Biochemist: The target is a DNA alkylation repair protein from Bacillota, possibly a single domain of it, and the site mixes exposed hydrophobic side chains with charged ones. How does a binder cover the greasy parts while paying for the water it strips from the charges? Here is the target: MTCNEIISQLQAMSSEKHKANVIKLGIPEENSIGVSTTEIRALAKKIEKSQDLAYELWQSGYHEARLLAVLLFDKKKTTLEEVDTLMSDVVSWDLCDHLCKNLIVKMKDFDQLITLWITSQHTYKNGALLR

And here is our starting minibinder, 79 residues long: DIHKAYVILFFLKLFYYKSKNKDTRKIIKDLFGSFRKFFKKGKKGKPEMLKALKKASKKTKDKELKKLLDSSYEKVKNL

The two are predicted to dock like this:
């Protein structure tokens, strides 16, 4: 499935109830589709993991596309640089927690990331801040 | 800046999910409540967030968490 096809499916799943819930998280209406996490996880099971596809979905700016994107990154292929880029865009509690629980703590490089930060090494946030 | 605040929260969550020590996890979990209040109050919540970070830093026996909390304190101070 392409990024545009996936976004179209998310939009077709929209409900006013769930859209109101997304807006309550602080997400602008233009970035809010209104899809439950249960439906997002079900859709993720039908899509093969892909770094390129996951990043395209993330770049769309839709909250639900970002929740889905986190599930489509391959934990074996995900780098600290990619995590830094994703982290710089997070502006809601639920996406922050979702990113941590479903991708980052499962990465091969997770211990390295924590060690770099704890030893006074700044995260890769400088790349995101320069944008 | 809300992005910088989420970066600070992010690393506390990573430490929380990595740690297997119940005392360490409890200290961090209590900080999540303080962060929720900070996000609701904005700048008005900054003094309470700084107090919570300092208190947790003095309480923890985990040297790595102490370094993280001290760094987080300075980052919140500069928000």
């Amino acid at each position: 499935m392409t990024c545009n096809e996936i976004i179209s499916q998310l939009q077709a799943m929209s409900s006013e109830k769930h859209k109101a819930n997304v807006i309550k998280l602080g997400i602008p209406e233009e970035n809010s589709i209104g899809v439950s996490t249960t439906e997002i996880r079900a859709l993720a099971k039908k899509i093969e993991k892909s770094q390129d596809l996951a990043y395209e979905l993330w770049q769309s700016g839709y909250h639900e596309a970002r929740l889905l994107a986190v599930l489509l990154f391959d934990k074996k292929k995900t780098t600290l640089e990619e995590v830094d880029t994703l982290m710089s865009d997070v502006v809601s509690w639920d996406l922050c927690d979702h990113l941590c629980k479903n991708l980052i703590v499962k990465m091969k490089d997770f211990d390295q990331l924590i060690t770099l930060w704890i030893t006074s090494q700044h995260t890769y946030k400088n790349g995101a801040l320069l944008r | 800046d809300i992005h910088k605040a989420y970066v600070i929260l992010f690393f506390l969550k990573l430490f929380y999910y990595k740690s297997k020590n119940k005392d360490t996890r409890k200290i961090i979990k209590d900080l999540f409540g303080s962060f929720r209040k900070f996000f609701k109050k904005g700048k008005k919540g900054k003094p309470e967030m700084l107090k919570a970070l300092k208190k947790a830093s003095k309480k923890t026996k985990d040297k790595e968490l102490k370094k993280l909390l001290d760094s987080s304190y300075e980052k919140v101070k500069n928000l």

Structural biologist: All the structures and outcomes we discuss are computed from models of the interface, not measured. The binder's first helix lies along the site, its second meets the target's Trp93, and its fourth reaches the target's Trp117 and Ile118. Each candidate is compared with the parent sequence, meaning the best design so far.

Biochemist: Is L14M tolerated without loss of affinity?

Structural biologist: Yes, predicted affinity is about unchanged. Leu14, on the first helix, sits among the target's Cys100, Ile104, Val105, Phe110 and Ile114. Methionine keeps both isoleucines and trades the rest for Trp117, apparently an even exchange. We keep leucine.

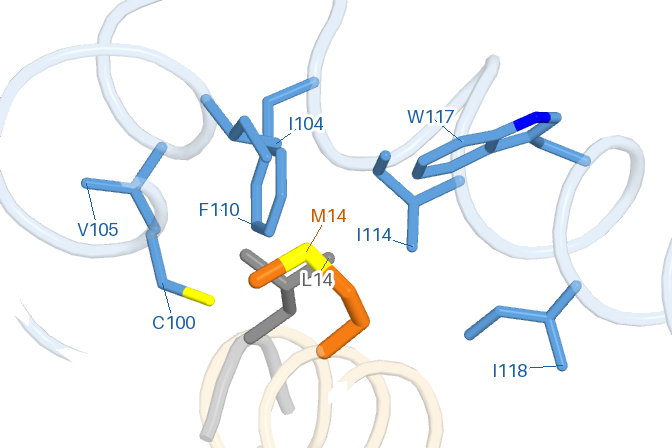
L14M near Ile104, Ile114 and Trp117, with the old side chain gray, the new one orange and target residues blue. Only one of the repeated predictions is pictured each time, with dashes for its possible hydrogen bonds; some don't hold up in repeat predictions, and the text doesn't count them.

Biochemist: So if I introduce L14F, does binding go down?

Structural biologist: No, it holds steady in the model. The ring touches the same target residues as leucine, so the patch seems to have room for it without rewarding the bulk. Leucine stays.

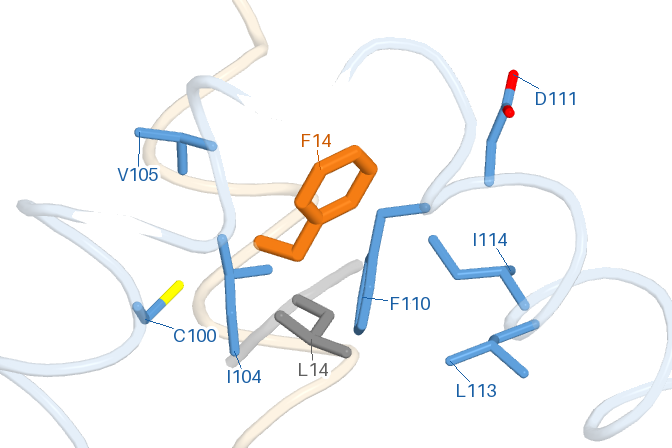
L14F among the target's Cys100, Ile104, Val105, Phe110 and Ile114.

Biochemist: Could L9A weaken the interaction with the target?

Structural biologist: Unlikely; predicted binding stays similar. Leu9, also on the first helix, rests against the target's Trp93 and Cys96, whereas alanine only grazes Trp93. Those leucine contacts seem dispensable, but with nothing gained the parent sequence stands.

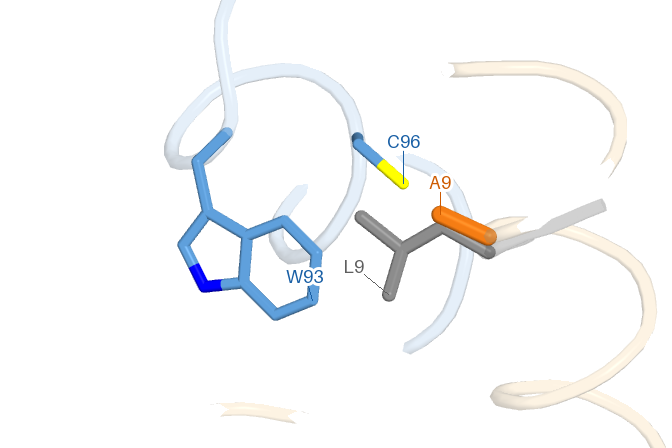
L9A beside the target's Trp93 and Cys96.

Biochemist: Suppose L68K were introduced into the binder. What would happen to its binding?

Structural biologist: It is predicted to weaken greatly. Leu68, on the fourth helix, touches the target's Trp117; with lysine, the complex cannot be modelled reliably. L9A loses that same contact harmlessly, so I suspect the new charge, perhaps disturbing the binder's own core. We reject it.

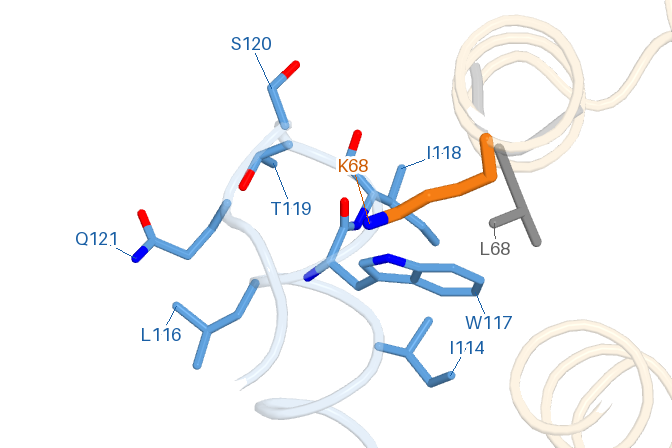
L68K laid onto the earlier design's pose, near the target's Trp117 and Ile118.

Biochemist: Is L9F tolerated without loss of affinity?

Structural biologist: No, predicted affinity falls. Phenylalanine still meets the target's Trp93 and Cys96, but the binder's Phe32 and Phe35 lose Trp93, and its Leu68 loses Trp117. Since alanine is tolerated here, the large ring probably crowds its neighbours. We keep Leu9.

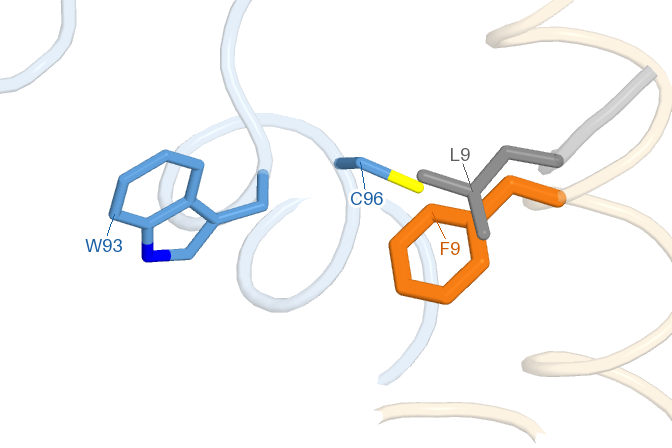
L9F against the target's Trp93 and Cys96.

Biochemist: If I introduce V7I, does binding go down?

Structural biologist: No, computed binding holds steady. Val7, on the first helix, contacts the target's Met87, and isoleucine contacts its Ala128 instead. One modest hydrophobic contact replaces another, and the change isn't kept.

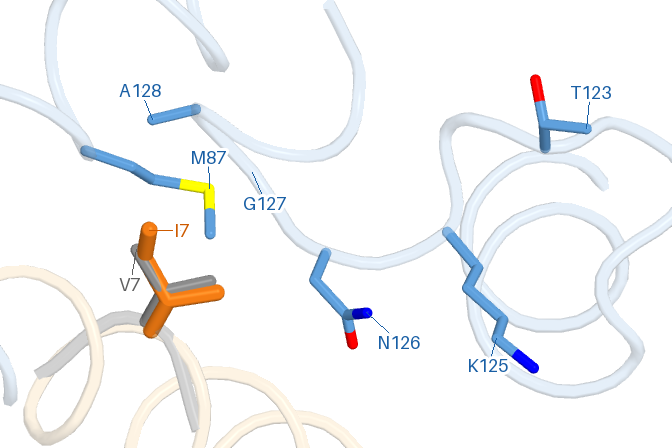
V7I with the target's Met87 and Ala128.

Biochemist: Could R36E weaken the interaction?

Structural biologist: Unlikely; the prediction stays similar. Arginine and glutamate both lean on the target's Trp93 from the second helix, which suggests the sign of the charge matters little there. Arg36 remains.

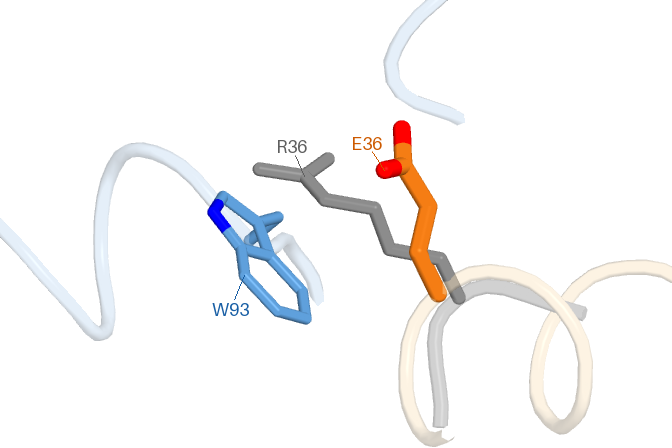
R36E next to the target's Trp93.

Biochemist: Suppose K18F were introduced. What would happen?

Structural biologist: Binding is expected to weaken sharply. Lys18, late in the first helix, lies against the target's Phe110. Pairing two rings sounds attractive, but the candidate yields no trustworthy binding arrangement, so contacts cannot explain the loss. Lysine stays.

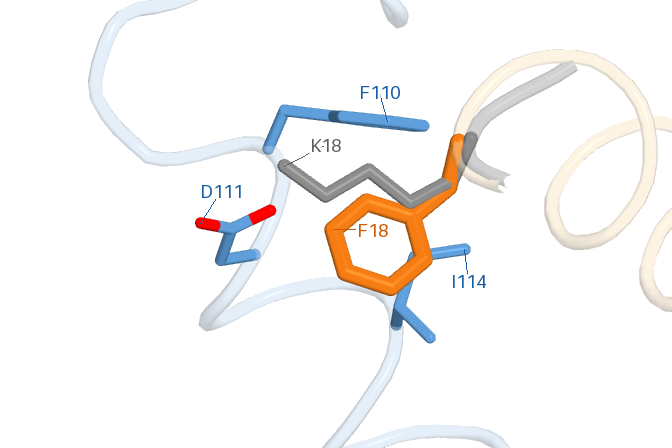
K18F near the target's Phe110, Asp111 and Ile114.

Biochemist: Is K13M tolerated without loss of affinity?

Structural biologist: Yes, and predicted affinity even improves. Lys13, on the first helix, lies along the target's Trp93, Cys96 and Cys100 and forms a salt bridge with its Asp97. Methionine touches the same residues without the bridge. Removing water from a charged amine is costly, and the bridge may not have repaid that cost in such greasy surroundings. K13M enters the parent sequence.

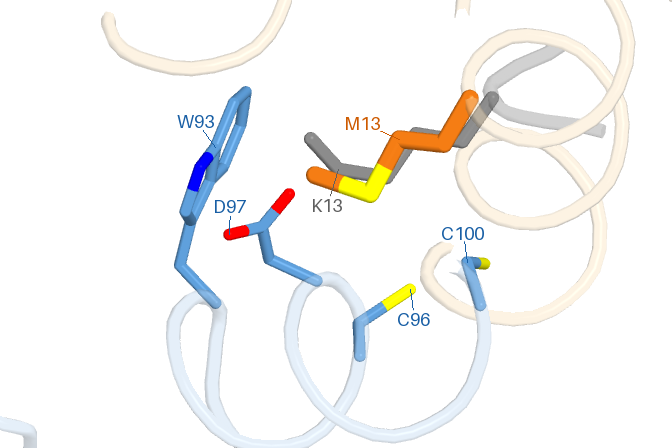
K13M with the target's Trp93, Cys96, Asp97 and Cys100.

Biochemist: So if I add Y6H, does binding go down?

Structural biologist: Yes, it drops in the model. Tyr6, early in the first helix, spans the target's Val90, Val91, Ser92 and Trp93 and hydrogen-bonds to the Trp93 backbone. Histidine touches only Val91, bonding to that backbone instead. The smaller ring probably lacks the reach to cover this stretch, so we keep tyrosine.

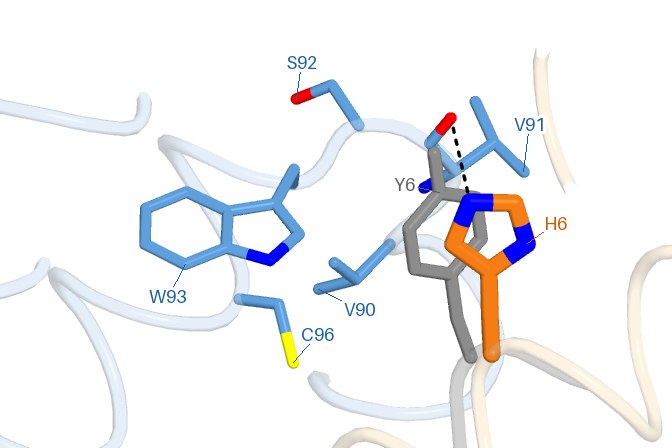
Y6H along the target's Val90, Val91, Ser92 and Trp93.

Biochemist: Could L14V weaken the interaction?

Structural biologist: Unlikely; computed binding stays similar. Valine retains the target's Cys100, Ile104 and Phe110 but no longer reaches Ile114. Together with methionine and phenylalanine, this suggests the position accepts hydrophobic side chains of varied size. Leucine stays.

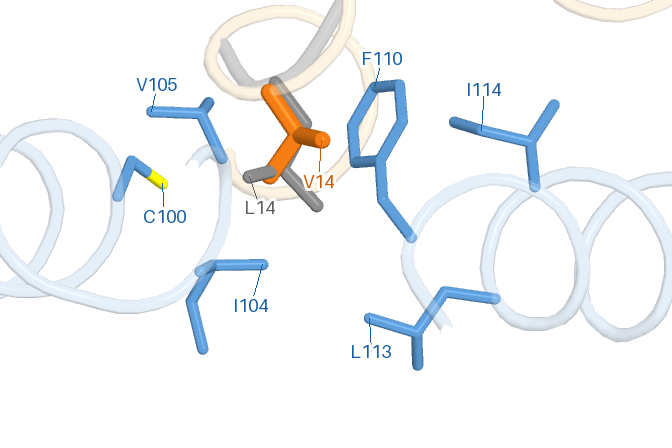
L14V facing the target's Cys100, Ile104, Phe110 and Ile114.

Biochemist: Suppose we made F32I. What would happen to binding?

Structural biologist: It would probably weaken, going by the prediction. Isoleucine still touches the target's Trp93 from the second helix, but the binder's Phe35 loses that contact, as it does with L9F. New contacts from the first helix apparently don't compensate. The flat Phe32 ring may organise the aromatic cluster around Trp93, and we retain it.

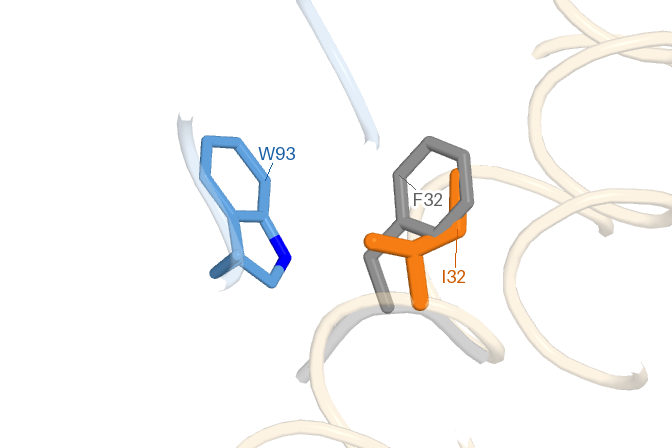
F32I beside the target's Trp93.

Biochemist: Is I8L tolerated without loss of affinity?

Structural biologist: Yes, with predicted affinity about unchanged. Ile8, on the first helix, contacts the target's Trp117, while leucine just brushes its Leu130. The binder shifts, and its Val7 exchanges Trp117 and Tyr124 for Asn126 and Leu129. Gains and losses seem to cancel, so Ile8 stays.

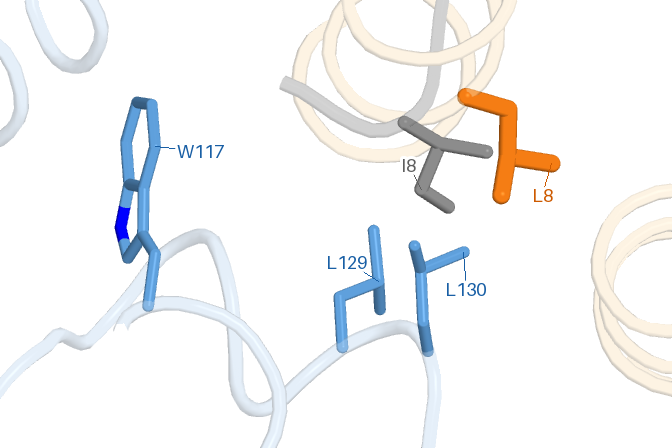
I8L with the target's Trp117, Leu129 and Leu130.

Biochemist: If I introduce V7R, does binding go down?

Structural biologist: No, modelled binding goes up. In the current parent sequence, Val7 touches the target's Met87, Trp117 and Tyr124. Arginine gives these up for a salt bridge with the target's Asp84. Isoleucine brought no benefit, so reaching that acid plausibly explains the gain, though the binder's Phe11 and Phe15 also change contacts. V7R is carried forward alongside K13M.

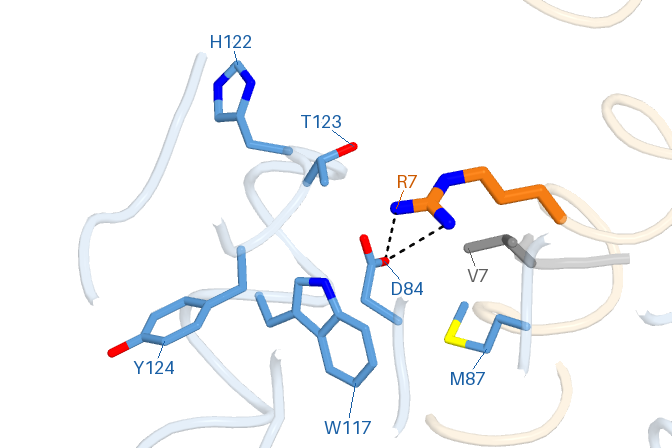
V7R with the target's Asp84, Met87, Trp117 and Tyr124.

Biochemist: Could F10M weaken the interaction?

Structural biologist: Unlikely; it is predicted to strengthen it. Phe10, in the middle of the first helix, sits among the target's Met87, Cys96, Leu99, Cys100 and Ile104. Methionine lets go of Leu99 and Ile104 and picks up Val90. The binder's Tyr6 now reaches Cys96, and its Arg7 adds hydrogen bonds to the target's Ser88 and Asp84 backbone. The flexible side chain may let the helix settle more closely. F10M joins the parent sequence.

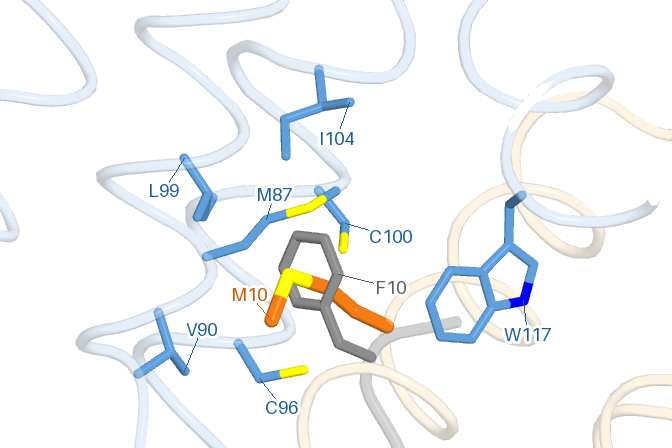
F10M among the target's Met87, Val90, Cys96, Leu99, Cys100 and Ile104.

Biochemist: Suppose N78Q were introduced. What would happen?

Structural biologist: Probably little change in predicted binding. Asn78, at the end of the fourth helix, has no persistent partner, while the longer glutamine hydrogen-bonds to the target's His122. A peripheral bond may be worth little more than the bonds to water it replaces. We keep asparagine.

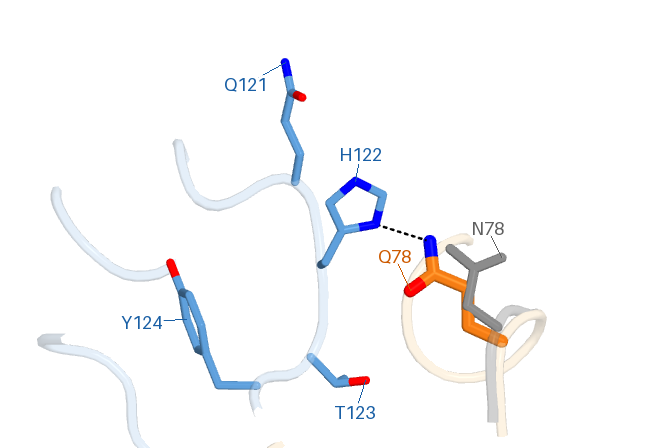
N78Q near the target's His122.

Biochemist: Is Y17H tolerated without loss of affinity?

Structural biologist: Yes, computed affinity is about the same. Tyr17, on the first helix, hydrogen-bonds to the target's Asp97 and lies against its Lys101 and Val105. Histidine loses Val105 but preserves the bond and the Lys101 contact, which may be enough. Tyrosine stays.

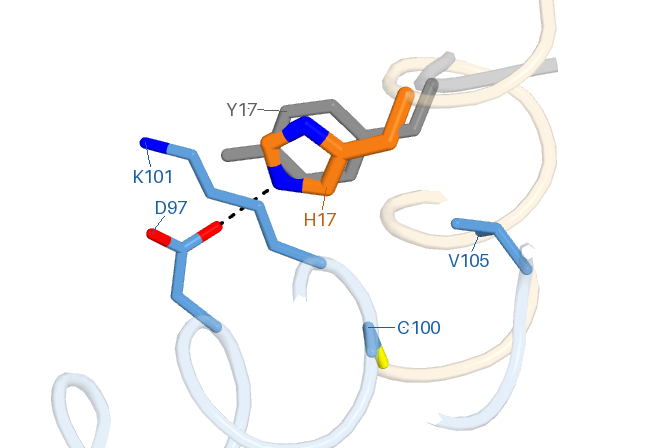
Y17H with the target's Asp97, Lys101 and Val105.

Biochemist: Which design comes out best overall?

Structural biologist: The one carrying V7R/F10M/K13M. It is predicted to bind far better than the starting design, with a confidently modelled interface: DIHKAYRILMFLMLFYYKSKNKDTRKIIKDLFGSFRKFFKKGKKGKPEMLKALKKASKKTKDKELKKLLDSSYEKVKNL

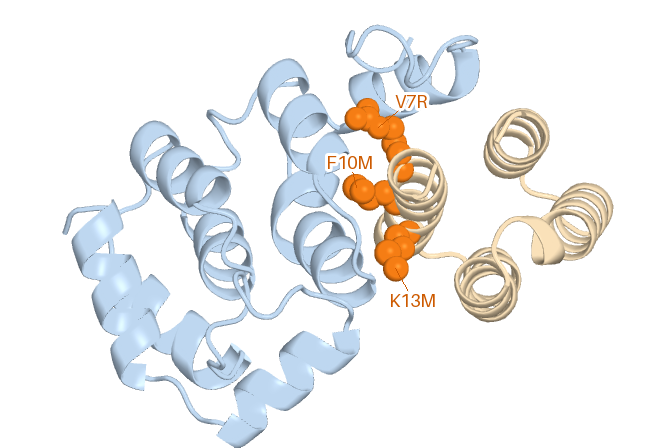
The whole final complex, with the target pale blue, the binder pale orange and the side chains that differ from the start as orange spheres.

Biochemist: What does this target want from a binder?

Structural biologist: The predictions favor a first helix with a hydrophobic centre and well-placed polar groups at either end. Flexible, uncharged methionines at 10 and 13 suit the surface around the target's Cys96 and Cys100. Position 14 takes various hydrophobic residues, and the binder's Phe11, though never varied, covers the target's Met87 and Trp117. At one end, the models prefer arginine at 7 for the target's Asp84 and tyrosine at 6 for the loop leading to its Trp93. At the other, tyrosine or histidine at 17 can bond to the target's Asp97. From the second helix, Phe32, Phe35 and Phe39 surround that same Trp93.

The predictions argue against disturbing this cluster with phenylalanine at 9 or isoleucine at 32, and against histidine at 6. Above all, they disfavor lysine at 68 and phenylalanine at 18.